Engineer: The starting design is a 93-residue minibinder: SLKKAKKIFLEEVESLDDEELFDVIQALEAGSEKRLFRKARKVGISKKNAKIFTKIAMRIAKKYIKEKGKLPFDTYNLKKNRNFLINGAKKLN

Its target is a TfoX N-terminal domain-containing protein from the Terrabacteria group: MTPASDEHFWVLAERLCAEPNVTRSTMMGLPCLRCDGQFFGCLDRRSGELVVKLAQTRVDKLVGAGHARPFAPAGRRFRQWATISVAQQDLWGDYLAEAMSFVMQAPDRSPDPRRGVSPTPTRRPQRTHR

The predicted pose of the binder on its target:
């Protein structure tokens, strides 16, 4: 446990929870924040670092510039998650705000119309499936 | 039938990569059936299979919470998380 970074996360969490749609929660054993029920940030208990959800291109840019590290909780890099060091804790609030905006604009609303036509193709598989 | 639904669920769990499964588990822990369905659709599960996936996953989660009080998911053990869903589906009646 890293008490100083844990407290910093919770100070930021309390400020963010002043927003009516932001709540504190637990994500698979980690302290986290949700916006409209969507997880966008958590504290990695092993490293004491902040983990935020962002678009893959944004994560790649941050990692390539040395501003973030990949998030790889079981040794496999997750494309839409970035790890922000304790040394950058002054920027944690900015990254949390960015992540919150990302998950709020990400479509939870299915493009899955009830019109009796063919289903909308998915845009994410490495190979076509359907 | 429940047997067919479990087979579809298991196939979908095996087809999701680790990050997709991570996202689906987040929706399951949030406890919202509607959000879980939307997440299943977003990670590429067909509409028909997403309905089945959601119902089976919610039954597994509700049964486990009733018995143990909380879900056992662990950010650092993705294999355990996948196995929990697989085994949970096999144990449904």
């Amino acid at each position: 446990m890293t008490p100083a970074s844990d407290e910093h996360f919770w100070v930021l969490a309390e400020r963010l929870c002043a927003e009516p749609n932001v709540t504190r929660s637990t994500m698979m054993g980690l302290p986290c924040l949700r916006c409209d029920g969507q997880f966008f940030g958590c504290l990695d208990r092993r490293s004491g670092e902040l983990v935020v959800k962002l678009a893959q291109t944004r994560v790649d840019k941050l990692v390539g510039a040395g501003h973030a590290r990949p998030f790889a909780p079981a040794g496999r890099r997750f494309r839409q998650w970035a790890t922000i060091s304790v040394a950058q804790q002054d920027l944690w609030g900015d990254y949390l705000a960015e992540a919150m905006s990302f998950v709020m604009q990400a479509p939870d609303r299915s493009p899955d119309p009830r019109r009796g036509v063919s289903p909308t193709p998915t845009r994410r598989p490495q190979r076509t499936h359907r | 039938s429940l047997k067919k639904a479990k087979k579809i669920f298991l196939e979908e769990v095996e087809s999701l990569d680790d990050e997709e499964l991570f996202d689906v588990i987040q929706a399951l822990e949030a406890g919202s059936e509607k959000r879980l369905f939307r997440k299943a659709r977003k990670v590429g599960i067909s509409k028909k299979n997403a309905k089945i996936f959601t119902k089976i996953a919610m039954r597994i989660a509700k049964k486990y919470i009733k018995e143990k009080g909380k879900l056992p998911f662990d950010t650092y053990n993705l294999k355990k998380n996948r196995n929990f869903l697989i085994n949970g589906a096999k144990k449904l009646n």

How does the binder sit?

Analyst: Every structure and binding effect here is predicted by computation, not measured. The binder's second helix lays Phe22 against target Met27, Met28, Phe71, Phe78 and Trp81, while its Glu19 and Asp23 form salt bridges with target Arg79 and Lys53. A binder loop carrying Phe73, Thr75 and Tyr76 covers target Met28 and Leu30.

Engineer: What does Ser15Trp+Arg35Tyr do to the binder? Ser15 has no steady contact; Arg35 meets target Gly37 and the Asp36 backbone.

Analyst: Computed binding goes up sharply, making this mutant the incumbent, the design to build on. Trp15 rests against target Gln126 and Arg127, and Tyr35 against target Gln38. Either ring may help by burying surface.

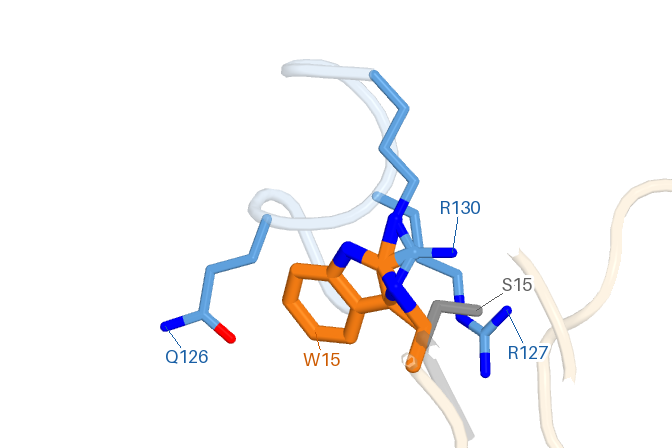
Ser15Trp is shown by target Gln126, Arg127 and Arg130, with the old side chain gray, the new orange and target residues blue. Each close-up shows one of several predicted models, with close polar atoms joined by dashes; the text goes by what most predictions agree on, which may be fewer bonds.

Engineer: And Arg38Glu+Lys42Leu+Tyr76His? Arg38 hydrogen-bonds to target Gln38, Lys42 has no steady partner, and Tyr76 bonds to target Asp44 and the Arg45 backbone.

Analyst: It ranks far lower, with no reliable pose. Lost hydrogen bonds are a plausible cause.

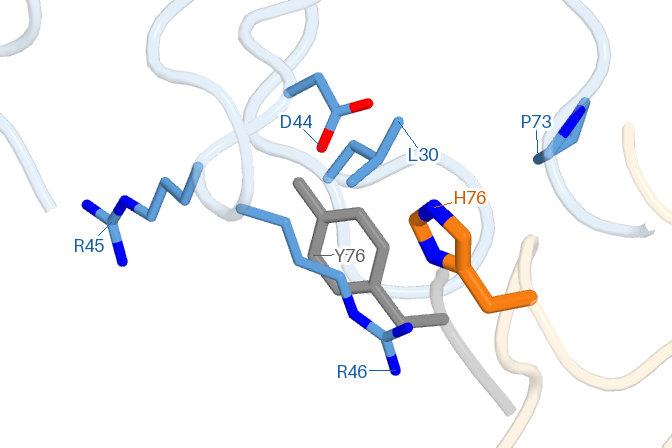
Tyr76His is shown with target Leu30, Asp44, Arg45 and Arg46.

Engineer: Binder Glu29 touches target Met28 and hydrogen-bonds to its backbone. What about Glu29Met?

Analyst: Computed binding drops steeply, and the placement is uncertain. Methionine probably cannot replace the carboxylate as a hydrogen-bond acceptor.

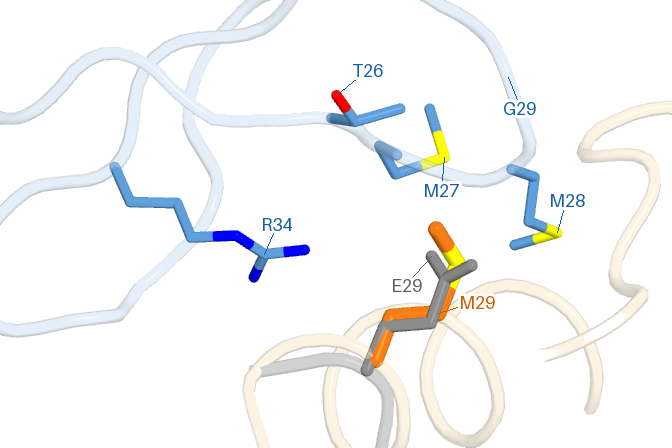
Glu29Met is overlaid on the earlier pose near target Met28 and Arg34.

Engineer: Glu19Val? Besides pairing with target Arg79, the glutamate bonds to the target backbone at Arg79 and Gln80.

Analyst: That mutant is far less likely to bind, by the model. No dependable pose emerges, presumably because valine can make none of those polar links.

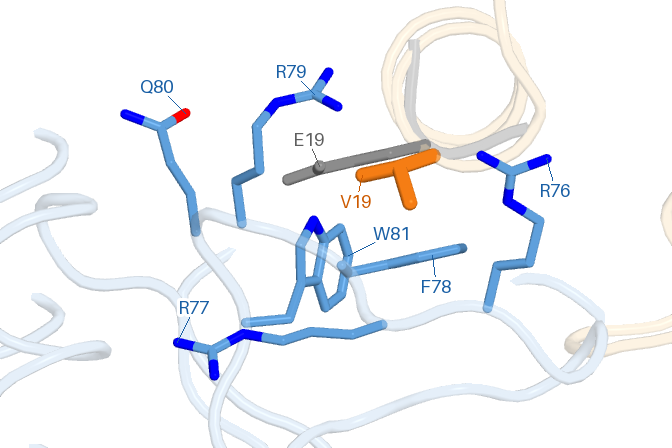
Glu19Val is overlaid on the earlier pose near target Phe78, Arg79 and Gln80.

Engineer: Take Lys39Arg+Val43Leu+Ile45Leu. Lys39 lies near the like-charged target Lys53; the others graze target Arg127.

Analyst: It ranks much lower. The binder shifts, neither leucine finds a steady partner, and Glu19 loses target Gln80 and Trp81, which may explain the drop.

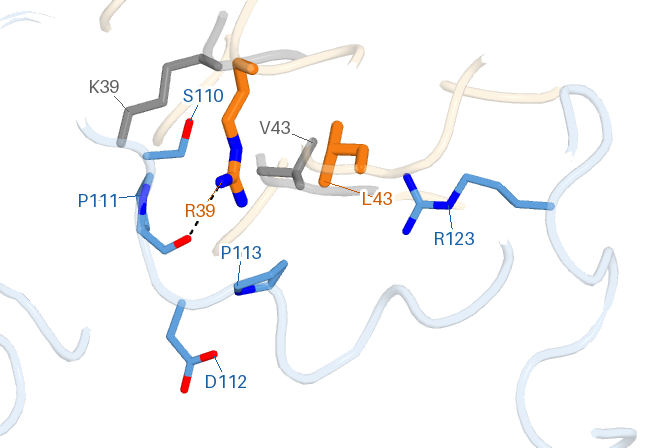
Lys39Arg+Val43Leu is shown near target Ser110 and Asp112, with the old binder laid onto the new pose.

Engineer: What about Glu29Asp, at that backbone bond to target Met28?

Analyst: Computed binding goes up, and this becomes the incumbent. Asp29 keeps the bond, and in a shifted pose binder Tyr35 gains one to the backbone of target Phe39. The shorter acid may seat the helix better.

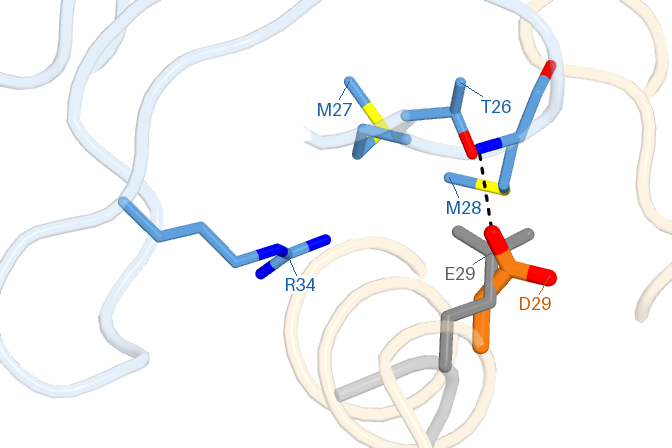
Glu29Asp is shown beside target Met27, Met28 and Arg34.

Engineer: Then Tyr35Leu, where the tyrosine meets target Gln38 and Phe39?

Analyst: It ranks lower. Leucine still contacts target Gln38 but has no hydroxyl for the backbone bond, suggesting that bond is useful.

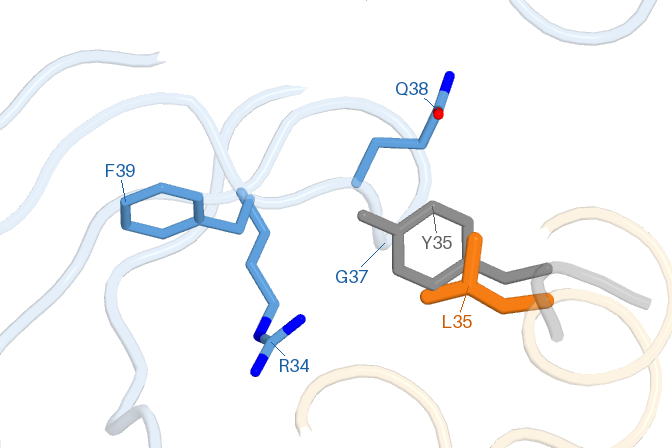
Tyr35Leu is shown with target Gln38 and Phe39.

Engineer: Tyr35Arg+Phe73Tyr changes the same tyrosine, plus a ring lying on target Met28.

Analyst: Computed binding falls a long way, without a trustworthy pose. Losing the ring at 35 or adding a hydroxyl at 73 could be responsible.

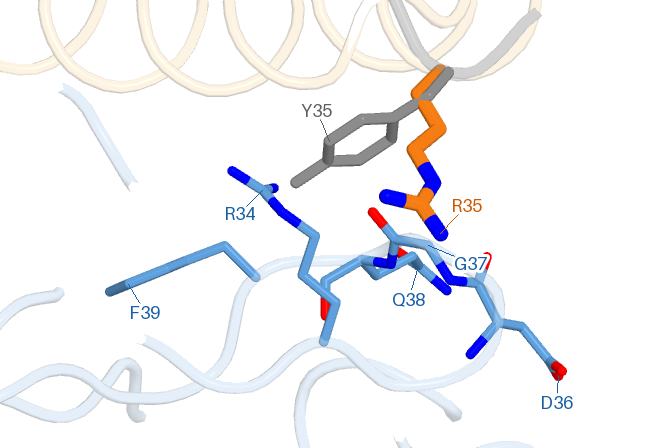
Tyr35Arg is overlaid on the earlier pose near target Asp36, Gln38 and Phe39.

Engineer: Glu12Arg+Leu16Glu+Gln26Arg? The first two residues skim the target's tail; Gln26 contacts target Met27 and Phe39 and bonds to target Arg34.

Analyst: It ranks far lower and cannot be placed confidently. Arg26 might repel target Arg34, though its effect is not isolated.

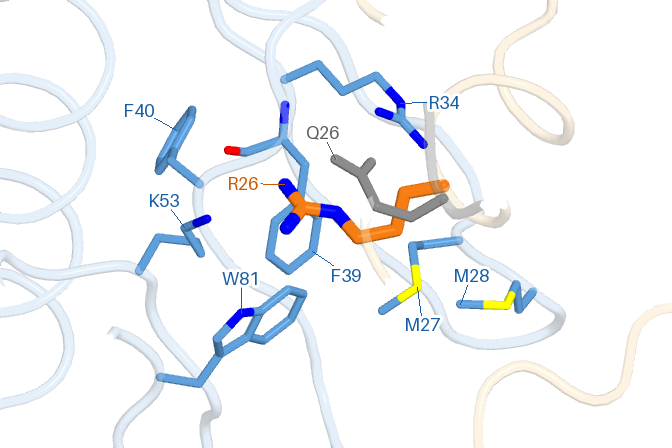
Gln26Arg is overlaid on the earlier pose among target Met27, Arg34 and Phe39.

Engineer: How about Asp17Glu+Thr75Val? Asp17 pairs with target Arg79; Thr75 touches target Leu30 and bonds to the backbone of target Met28.

Analyst: Computed binding is about level, so the incumbent stays. Val75 nestles against target Met27, Met28 and Leu30, while Glu17 only brushes target Arg79. Added packing may offset the lost polar links.

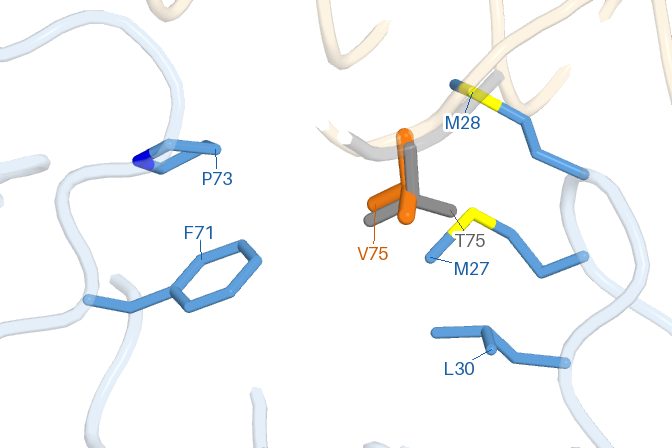
Thr75Val is shown with target Met27, Met28 and Leu30.

Engineer: Asp23Leu+Asp74Val+Tyr76Phe? In order, the old residues pair with target Lys53, graze target Met28 and bond to target Asp44.

Analyst: The model finds binding far less likely and settles on no pose. Removing both a salt bridge and a bonding hydroxyl may be too costly.

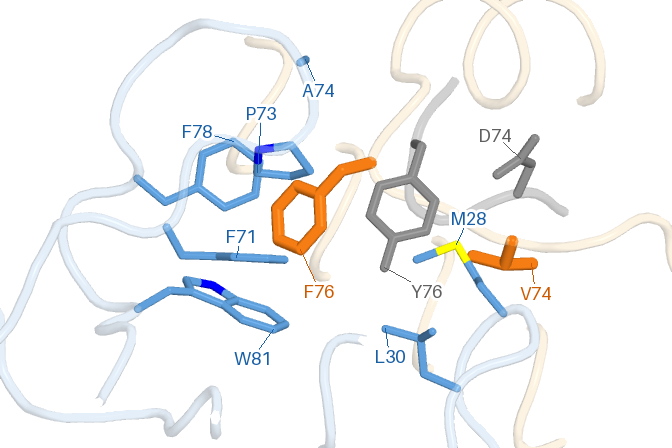
Asp74Val+Tyr76Phe is overlaid on the earlier pose near target Met28, Leu30 and Phe71.

Engineer: And Glu20Lys+Ser46Asn+Phe73Met? Glu20 pairs with target Arg79, Arg124 and Arg127, Ser46 skims the target's tail, and Phe73 covers target Met28.

Analyst: It ranks much lower. Met73 keeps its contact, but Lys20 and Asn46 hold nothing steadily. Reversing a charge beside arginines is the likeliest problem.

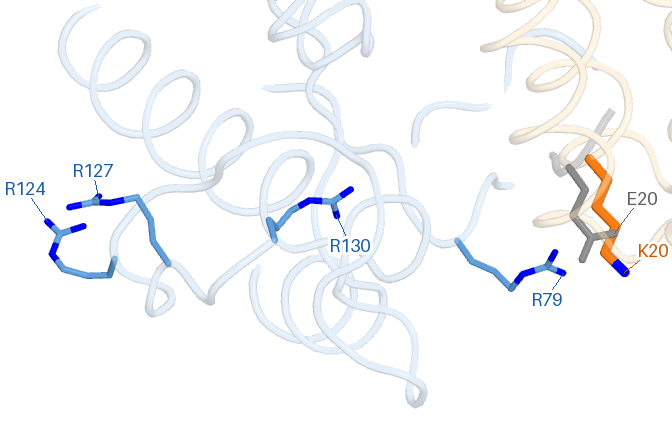
Glu20Lys is shown with target Arg79, Arg124 and Arg127.

Engineer: What does Thr75Leu do, replacing the threonine on target Met28 and Leu30?

Analyst: Computed binding goes down sharply. Leucine also reaches target Met27 and Phe71, but the pose shifts. Valine gives up the same hydrogen bond without such a drop, so size or shape seems the issue.

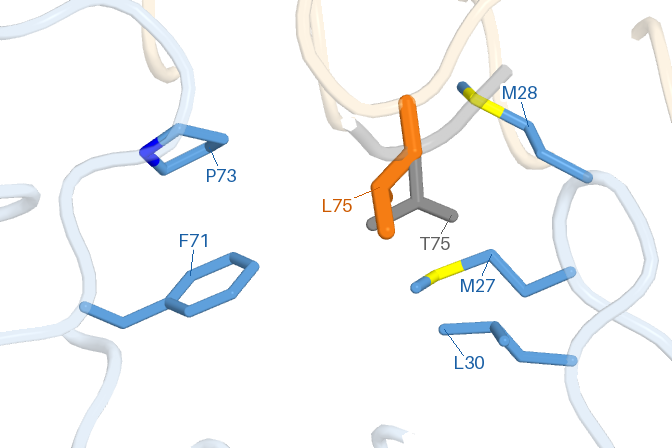
Thr75Leu is shown among target Met27, Met28, Leu30 and Phe71.

Engineer: Ile8Val+Glu11Asp? Ile8 has no steady contact, and Glu11 just brushes target Pro119.

Analyst: The ranking is essentially unchanged, and the incumbent stays. Neither new residue engages the target, which probably explains it.

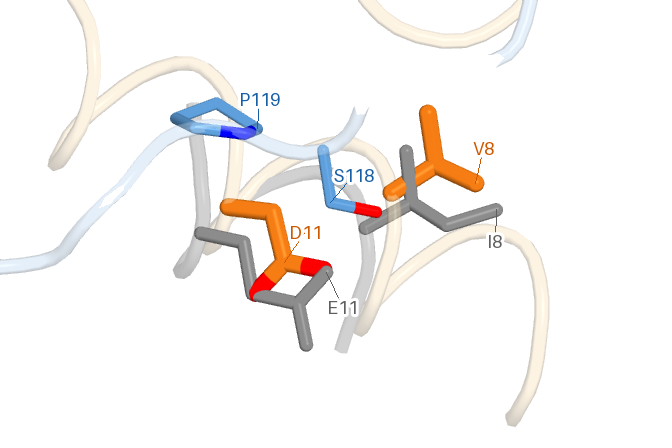
Ile8Val+Glu11Asp is shown with target Ser118 and Pro119.

Engineer: Consider Ile45Ala+Phe73Asn. Ile45 grazes target Arg114, and Phe73 lies on target Met28.

Analyst: This mutant ranks far lower, with no convincing pose. Asparagine may cover the nonpolar methionine poorly, or alanine may loosen the binder's own packing.

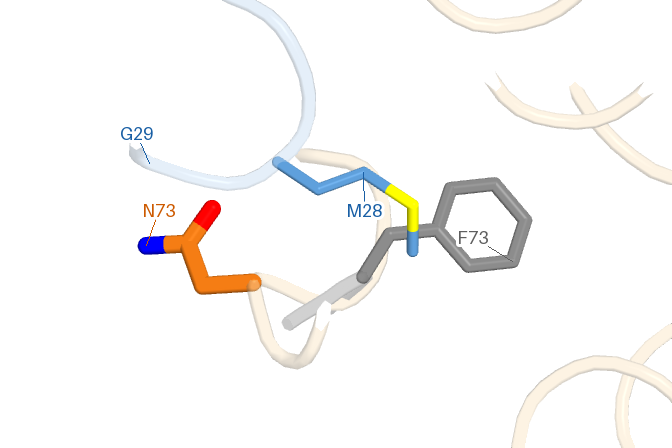
Phe73Asn is shown beside target Met28 and Gly29.

Engineer: Glu12Leu+Asp18Tyr+Gly44His? Glu12 skims target Ser118, Asp18 pairs with target Arg76, and the Gly44 backbone bonds to target Arg114.

Analyst: Computed binding drops heavily. His44 gains contacts along the target's tail, but the salt bridge goes and binder Phe22 slips off target Phe71 and Pro73. The tail apparently cannot make up for those losses.

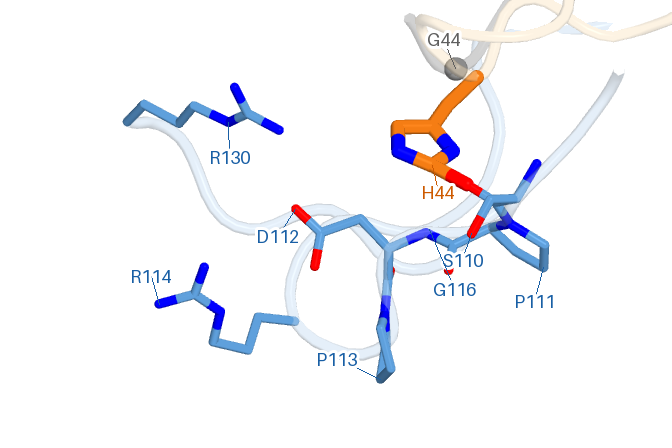
Gly44His is shown with target Pro111, Asp112 and Arg114.

Engineer: What about Lys39Leu+Arg41Thr+Thr75Val? Lys39 neighbors target Lys53, Arg41 brushes target Ser110 and Pro113, and Thr75 meets target Met28 and Leu30.

Analyst: It ranks higher and becomes the incumbent. Val75 again fits against target Met27, Met28 and Leu30, Leu39 grazes target Lys53, and Thr41 has no steady partner. Relieved charge repulsion may help, but no substitution can take sole credit.

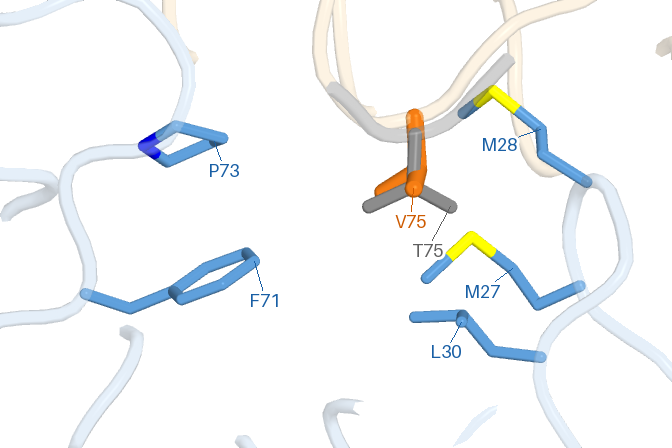
Thr75Val is shown against target Met27, Met28 and Leu30.

Engineer: And Glu19Tyr+Tyr76Asn? Glu19 pairs with target Arg79 and bonds to the nearby backbone; Tyr76 bonds to target Asp44 and rests on target Arg46.

Analyst: Computed binding goes down steeply, so the incumbent stays. No credible pose appears. Tyrosine at 19 lacks the charge for the salt bridge, and asparagine at 76 may be too short to reach target Asp44; either could contribute.

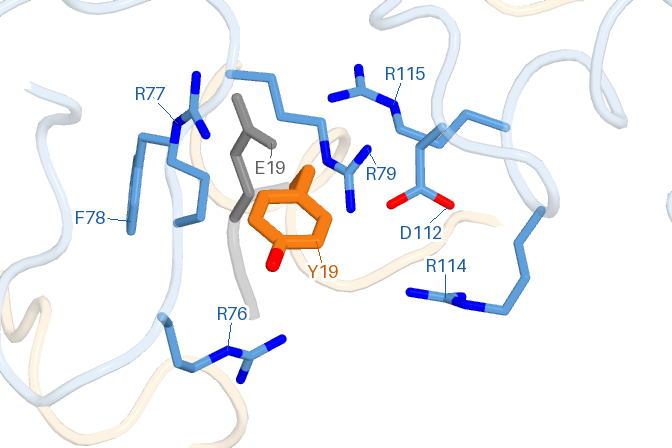
Glu19Tyr is shown with target Arg76, Phe78 and Arg79.

Engineer: Which design is best overall?

Analyst: The incumbent, Ser15Trp+Glu29Asp+Arg35Tyr+Lys39Leu+Arg41Thr+Thr75Val, which ranks far above the start and has a confidently predicted interface: SLKKAKKIFLEEVEWLDDEELFDVIQALDAGSEKYLFRLATKVGISKKNAKIFTKIAMRIAKKYIKEKGKLPFDVYNLKKNRNFLINGAKKLN

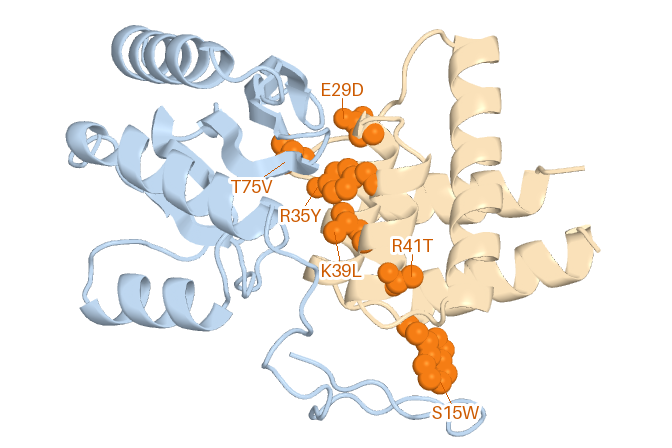
The final complex shows the target pale blue, the binder pale orange and the substituted side chains as orange spheres.

Engineer: So what does this target want from a binder?

Analyst: The predictions favor nonpolar cover around target Met27, Met28 and Leu30, from aromatic binder Phe22 and Phe73 and a compact residue at 75. They favor acids at binder 19 and 20 facing target Arg79, at 23 facing target Lys53, and a short one at 29 for the target backbone. Binder Gln26, Tyr35 and Tyr76 combine packing with hydrogen bonds, and Trp15 meets the target's tail.

The evidence is clearest at binder positions 19, 29, 35 and 75, where single substitutions argue against nonpolar replacements for the two acids and against leucine at 35 or 75. Combined substitutions also suggest avoiding positive charge near the target's arginines and lysine, and tail contacts gained at the expense of the central patch.